Researcher: The target is a bacterial SCP2 domain-containing protein: MTAIDNNQEWSMGIIRKWFYRVRLALLMYGFAWVMRVAGMINREFSARLAETDFVFIMASKEDDTARYFQCANGRLRSGRRPIPRDFGLIWKDNQAGGRAMMDMLMGKPKALYRAVVNGVLLLEGDAKSIAWFMETVNRLNRVFRPKKKKAVHTEK

The starting design is an 87-residue minibinder: MNALLKASGLTPEQIAEVEKKFDEVLEEYGKSVFADIFVYAKTWTDDMTEEEEAAADAELDRKDDAFPEALLKILNLTYEKVQELAA

In silico complex, binder last:
Amino acid sequence: MTAIDNNQEWSMGIIRKWFYRVRLALLMYGFAWVMRVAGMINREFSARLAETDFVFIMASKEDDTARYFQCANGRLRSGRRPIPRDFGLIWKDNQAGGRAMMDMLMGKPKALYRAVVNGVLLLEGDAKSIAWFMETVNRLNRVFRPKKKKAVHTEK
Amino acid sequence: MNALLKASGLTPEQIAEVEKKFDEVLEEYGKSVFADIFVYAKTWTDDMTEEEEAAADAELDRKDDAFPEALLKILNLTYEKVQELAA
């Protein structure tokens, strides 16, 4: 291949890294809005937020991509500045983390579990915090999905 | 990305045009991802076949390739213009 092909490969590598950083940042921002909307439209989720006084972060091992999520007084605040946290979700890198976040937001079965066992997601915190986050994701899925009253394939 | 564009000798106007085109591609990507989230959230069930799951994953993989390629094309066209002006 020519020198032009080498330059394209170098440029593609830089472009991909930039794209995946931006995508992960947007997905983390979107997660904050998904939680806010769930609290607005679902009474059980709103009550869960009211009972919660946690700060957690999502961050990437690859660079300084990060976002905090502060649950307090029934409200969620979120931003990119560093603040003290109670626990964290640490993505292996921007590409894999972004894909795992898409899977979670789409409701793909066991998306969070798969991310952990595949080494894409490191959960930094005690078992109580980890259980809280896993249940929160399950509840988000239930807020935005129809009930599965057709889980059986037979006709009605 | 802005710092790399400056190091390449682009003028502020050329950098602004590249950033504008990048923003347009990212906006299109965001609309596409938003549609994927809502479509898959409605149809993603425990009873999807392996073939259906693979097709959904392949479409996401295709998008993961397509949008960075569009961004690279913008850069390549910009560099061609810079080389033409320098000649």
């Amino acid at each position: 291949m020519t020198a032009i092909d080498n330059n394209q490969e170098w440029s593609m590598g830089i472009i991909r890294k930039w794209f995946y950083r931006v995508r992960l940042a947007l997905l983390m921002y979107g997660f904050a809005w998904v939680m806010r909307v769930a609290g607005m439209i679902n009474r059980e989720f709103s009550a869960r937020l009211a009972e919660t006084d946690f700060v957690f972060i999502m961050a990437s091992k690859e660079d300084d991509t990060a976002r905090y999520f502060q649950c307090a007084n029934g409200r969620l605040r979120s931003g990119r500045r560093p603040i003290p946290r109670d626990f964290g979700l640490i993505w292996k890198d921007n590409q894999a983390g972004g894909r795992a976040m898409m899977d979670m937001l789409m409701g793909k079965p066991k998306a969070l579990y798969r991310a952990v066992v595949n080494g894409v997601l490191l959960l930094e915190g005690d078992a109580k915090s980890i259980a809280w986050f896993m249940e929160t994701v399950n509840r988000l899925n239930r807020v935005f999905r129809p009930k599965k009253k057709k889980a059986v394939h037979t006709e009605k | 990305m802005n710092a790399l564009l400056k190091a390449s000798g682009l003028t502020p106007e050329q950098i602004a045009e590249v950033e504008k085109k990048f923003d347009e591609v990212l906006e299109e990507y965001g609309k596409s991802v938003f549609a994927d989230i809502f479509v898959y959230a409605k149809t993603w069930t425990d009873d999807m076949t392996e073939e259906e799951e693979a097709a959904a994953d392949a479409e996401l993989d295709r998008k993961d390739d397509a949008f960075p390629e569009a961004l690279l094309k913008i850069l390549n066209l910009t560099y061609e213009k810079v080389q033409e002006l320098a000649a």

Where does it sit?

Modeller: On a largely helical site, with nonpolar target residues such as I15, W18, F19, M102 and M106 alongside the positively charged R16, R23, R99 and K108. Binder helices 2 and 3 supply most of the contacts. Every structure and outcome here is a computed prediction, untested by experiment.

Researcher: What does the binder mutant M1→K + Y29→H + F67→M do?

Modeller: It is expected to reduce affinity sharply. Originally M1 rests on target I15 and W18, while Y29 and F67 both meet target F19. The mutant has no reliable pose; weakened hydrophobic packing is a plausible cause.

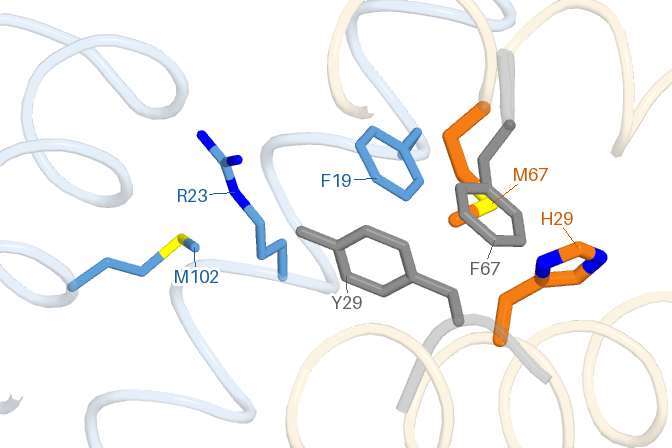
Y29→H and F67→M near target F19, R23 and M102, with old side chains gray, new ones orange and target residues blue. Only one of the repeated predictions is pictured each time, with dashes for its possible hydrogen bonds; the discussion ignores those that don't recur across predictions.

Researcher: And M1→L + I37→F + P68→E?

Modeller: Again, expected affinity falls steeply, and no placement is trustworthy. I37, in helix 2, originally touches target L105 and M106, and P68, in helix 3, touches target R16 and F19. Added bulk or charge could disturb either patch.

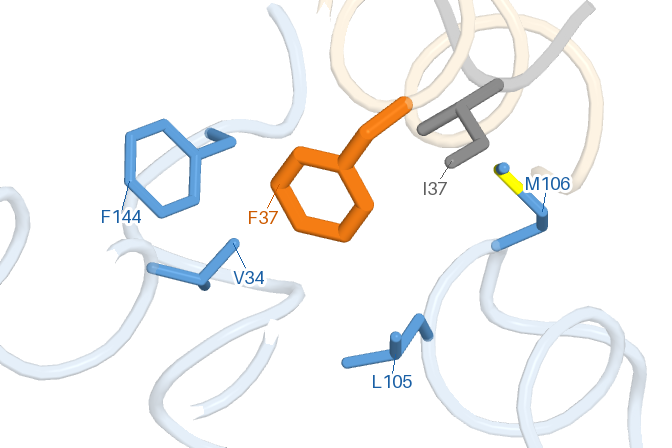
I37→F beside target V34, L105, M106 and F144.

Researcher: What about F22→P alone?

Modeller: A large reduction in affinity is expected. The ring that lies against target W18 is gone, and the pose becomes uncertain. Proline also lacks a backbone amide hydrogen, so it may disrupt helix 2.

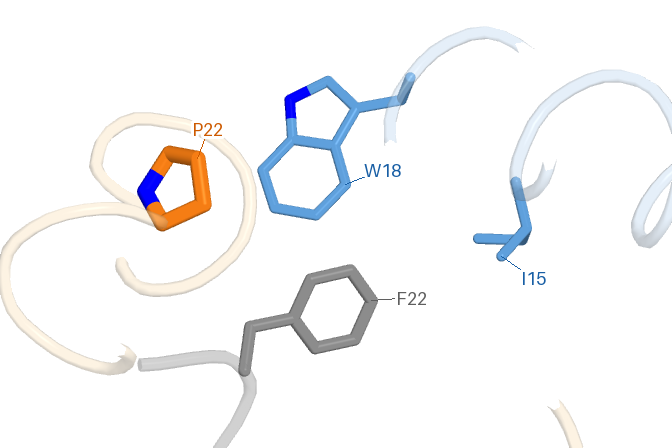
F22→P laid onto the earlier pose, near target I15 and W18.

Researcher: How does A41→S + D64→N + P68→I fare?

Modeller: It is expected to enhance affinity and becomes the running best. N64 trades a salt bridge with target R23 for hydrogen bonds to R23 and Y20, plus contact with F19. I68 keeps target R16 and F19 and adds Y20, while S41 has no lasting contact. Isoleucine probably suits both the helix and the aromatic surface, though the mutations share the credit.

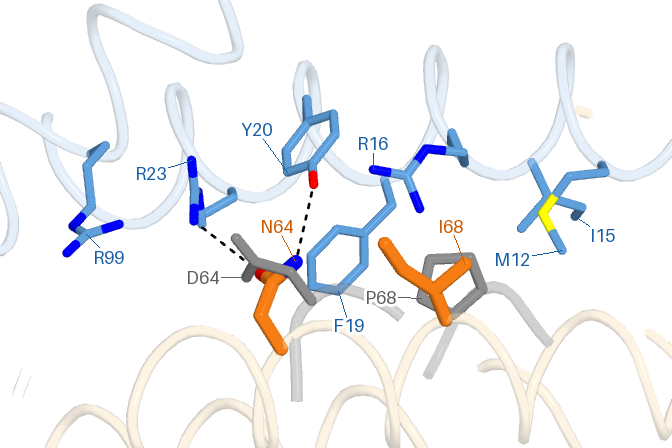
P68→I and D64→N near target R16, F19, Y20 and R23.

Researcher: Then D65→E?

Modeller: This is expected to reduce affinity greatly. D65, in helix 3, forms a salt bridge with target R16, and the mutant yields no dependable pose. Glutamate keeps the charge, so the contacts leave this unexplained.

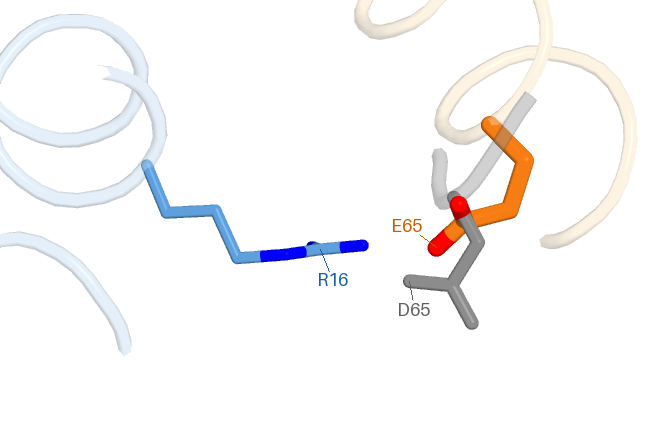
D65→E beside target R16.

Researcher: What happens with W44→M?

Modeller: The mutation is expected to enhance affinity, so it joins the running best. The loop tryptophan spans target M106, G107, K108 and P109. Methionine retains only K108 but adds a backbone hydrogen bond to target R145. Helix 2 contacts rearrange, some disappearing while binder V33, F34 and I37 gain target M102, L27 and M106 respectively. A slimmer side chain may let that helix settle better.

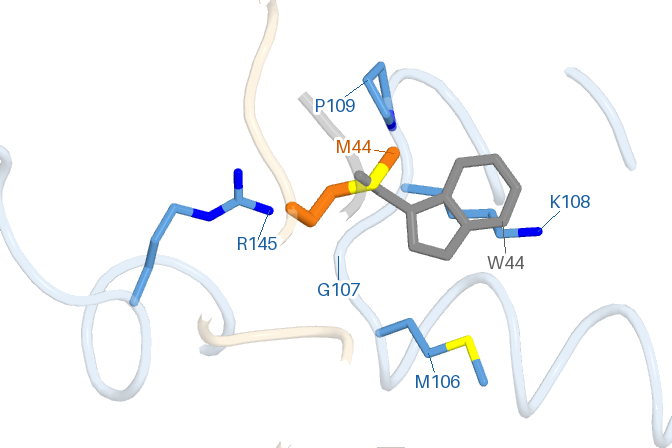
W44→M near target M106, G107, K108, P109 and R145.

Researcher: And I37→L + E69→M + L71→K?

Modeller: Expect reduced affinity. The pose changes: L37 keeps target L105 but loses M106, and M69 reaches target F19. K71 gives up leucine's packing on target I15 and W18, a nonpolar patch that probably suits a charge poorly.

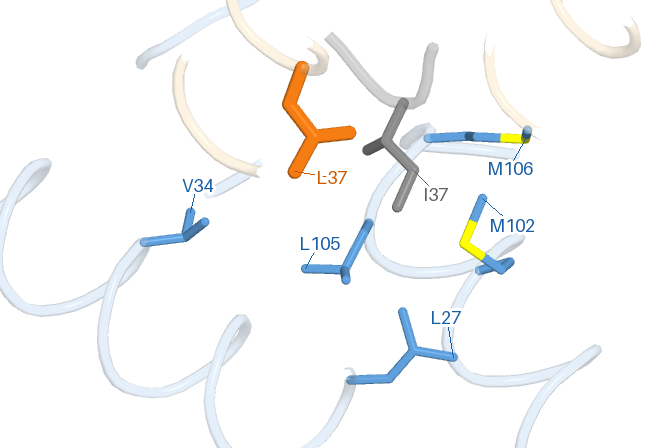
I37→L near target L27, M102, L105 and M106.

Researcher: What of I37→M + F38→I?

Modeller: That pair is expected to reduce affinity substantially. M37 adds target L27 and M102 to L105 and M106, but binder V33 loses M102. Neither residue at 38 steadily touches the target. Contacts hardly account for the drop; F38 might support the binder's fold.

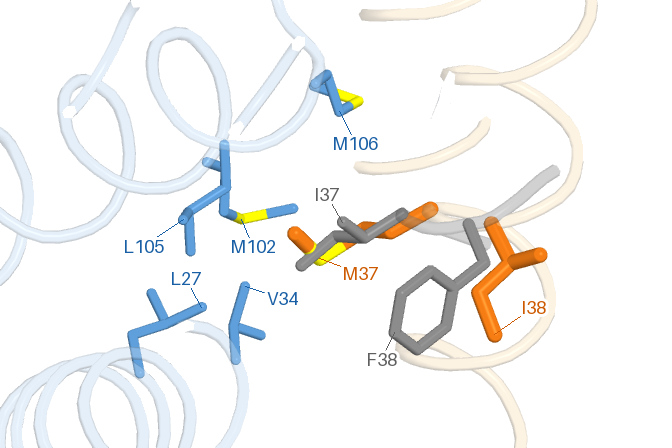
I37→M and F38→I near target L27, M102, L105 and M106.

Researcher: How about K42→Q + D65→E?

Modeller: Together they are expected to enhance affinity, and both enter the running best. In helix 2, K42 only grazes target F144 and P146, whereas Q42 hydrogen-bonds to the F144 backbone and rests on P146. E65 preserves the salt bridge to target R16. Given the earlier D65→E result, Q42 may be the helpful change, but M44 is now present too, so that remains an inference.

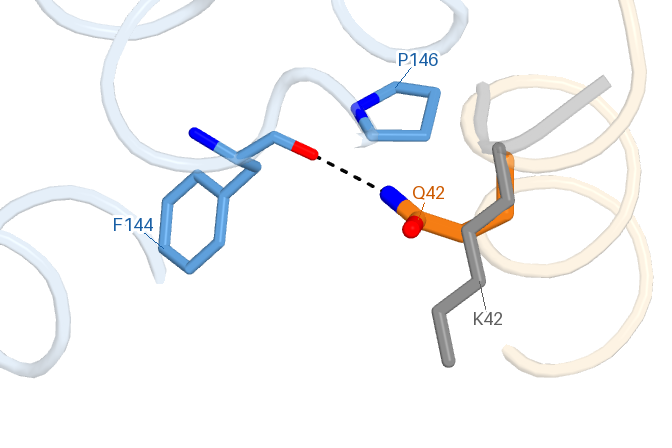
K42→Q beside target F144 and P146.

Researcher: And E19→L + K21→Q?

Modeller: Expected affinity is essentially unchanged, and the running best stands. Neither helix 2 position engages the target before or after, which probably explains the tolerance.

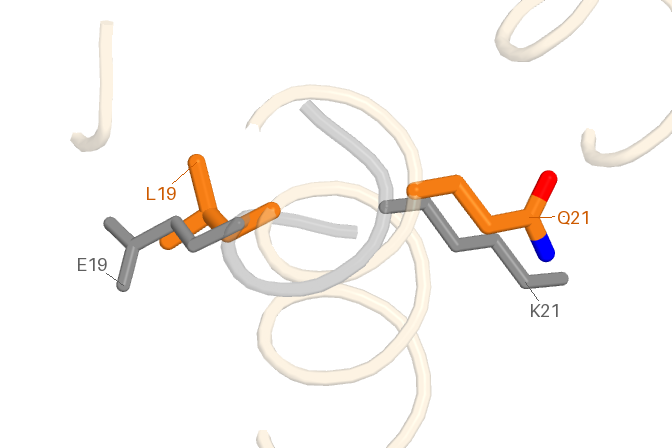
E19→L and K21→Q, with no target residue close enough to draw.

Researcher: What does F22→M + L60→W give?

Modeller: It is expected to reduce affinity. M22 still meets target W18. In helix 3, W60 keeps target M102 but exchanges M106 for R23 and R99. The pose shifts and binder E53 loses its salt bridge to target K108, perhaps because tryptophan is too bulky here.

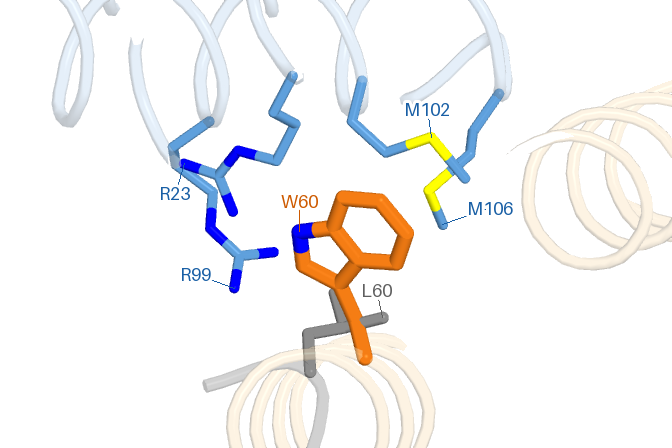
L60→W among target R23, R99, M102 and M106.

Researcher: And M1→L + I68→E?

Modeller: Here affinity is expected to drop sharply. L1 keeps target W18 but loses I15. E68 gains a salt bridge to target R23 and retains F19, yet abandons M12, R16 and Y20 as the binder shifts. The charge pair apparently cannot repay the lost packing, though both steep drops involving E68 also involve L1.

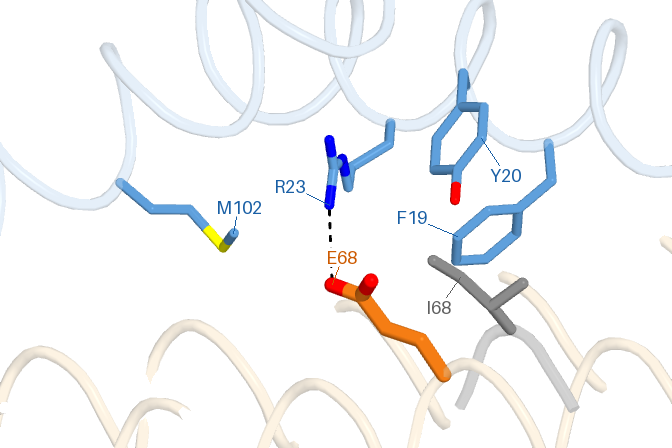
I68→E near target F19, Y20 and R23, with the old binder laid onto the new pose.

Researcher: What about V33→M + L71→F?

Modeller: Little change in affinity is expected, so neither is kept. M33 moves from target M102 to R23, L26 and L27. F71 adds target F19 to I15 and W18, but binder F67 loses F19 and binder L26 loses W18. Gains and losses seem to cancel.

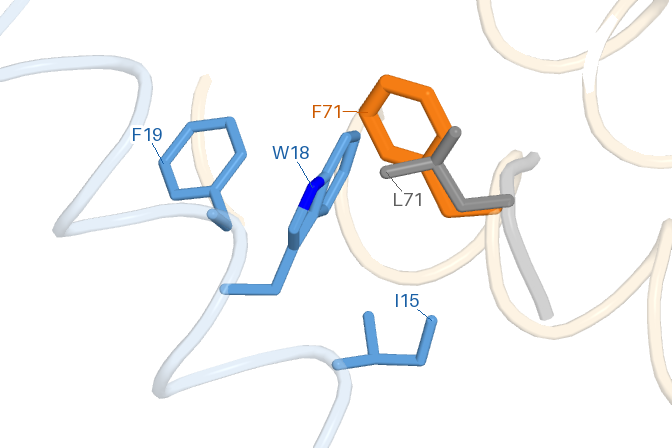
L71→F beside target I15, W18 and F19.

Researcher: And F67→D?

Modeller: It is expected to reduce affinity severely. The helix 3 ring packs against target F19, whereas aspartate finds no stable partner. The pose shifts, and binder I37 loses target M102. A small charged group likely fits this hydrophobic spot badly.

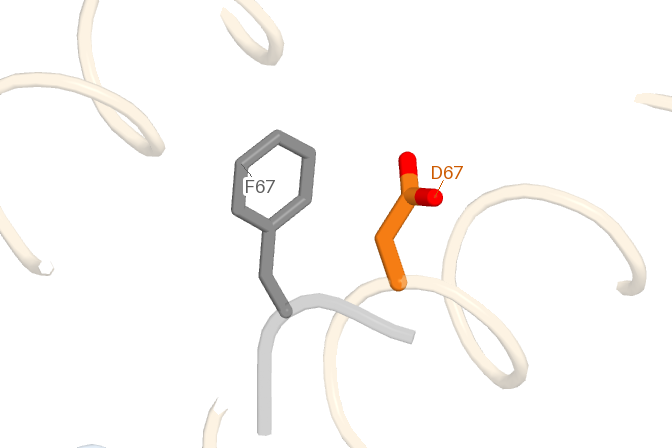
F67→D with the old binder laid onto the new pose and no target residue close enough to draw.

Researcher: How does T49→S + L71→F + I74→T do?

Modeller: Expected affinity is much reduced, with no credible pose. Neither loop residue T49 nor helix 3's I74 has a steady target contact beforehand. Since F71 is tolerated in another mutant, suspicion falls on these two, perhaps through the binder's own packing.

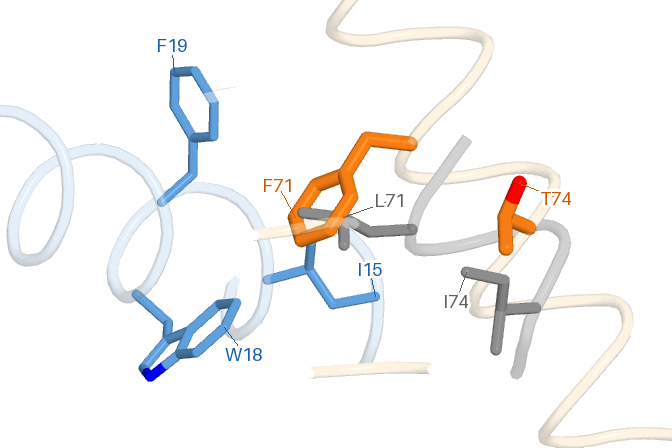
L71→F and I74→T laid onto the earlier pose, near target I15, W18 and F19.

Researcher: And G30→A + L71→F?

Modeller: Affinity is expected to stay about level, so the running best remains. In helix 2, alanine's methyl turns a glancing contact with target L26 into packing. F71 again gains target F19 while binder F67 loses it, suggesting contacts are merely redistributed.

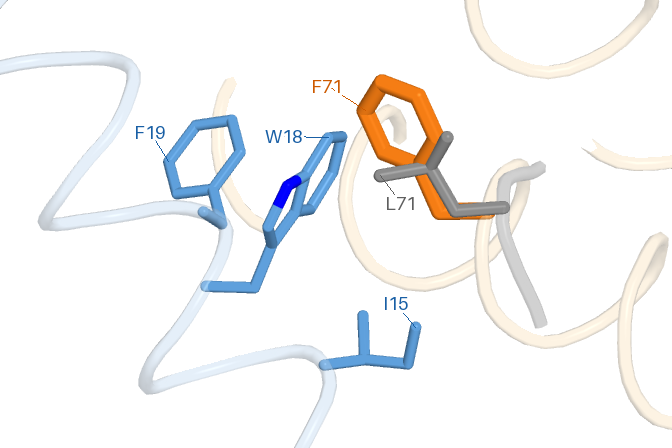
L71→F against target I15, W18 and F19.

Researcher: Which design comes out best overall?

Modeller: The one carrying A41→S + K42→Q + W44→M + D64→N + D65→E + P68→I. Its interface is confidently modelled, and it is expected to enhance affinity greatly over the start: MNALLKASGLTPEQIAEVEKKFDEVLEEYGKSVFADIFVYSQTMTDDMTEEEEAAADAELDRKNEAFIEALLKILNLTYEKVQELAA

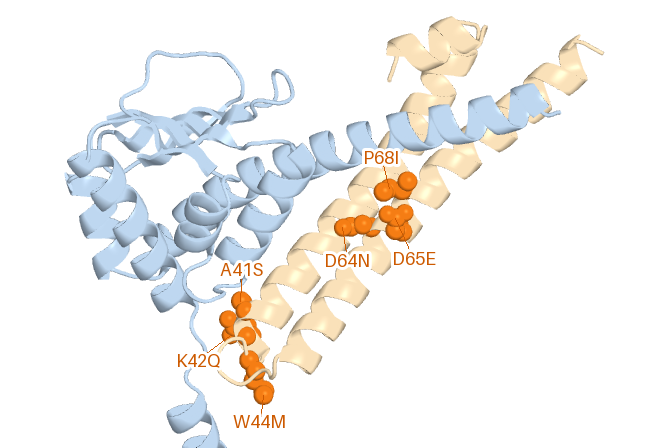
The final complex, target pale blue and binder pale orange, with side chains that differ from the start as orange spheres.

Researcher: So what does this target want from a binder?

Modeller: The predictions favor hydrophobic cover of two patches. Binder F22, F67, I68 and leucine or phenylalanine at 71 cover target I15, W18, F19 and Y20. Moderately sized aliphatic residues, binder V33, I37 and L60, meet target M102, L105 and M106.

Around these, they favor acidic binder residues at 53, 57 and 65 facing target K108, R99 and R16, with glutamate at 65 depending on context. Neutral amides at binder 42 and 64 accompany gains, and methionine beats tryptophan at 44.

They disfavor proline at binder 22 and aspartate at 67. With less certainty, because the mutations come in groups, they also argue against charge at 68 or 71, extra bulk at 60, and replacing I37.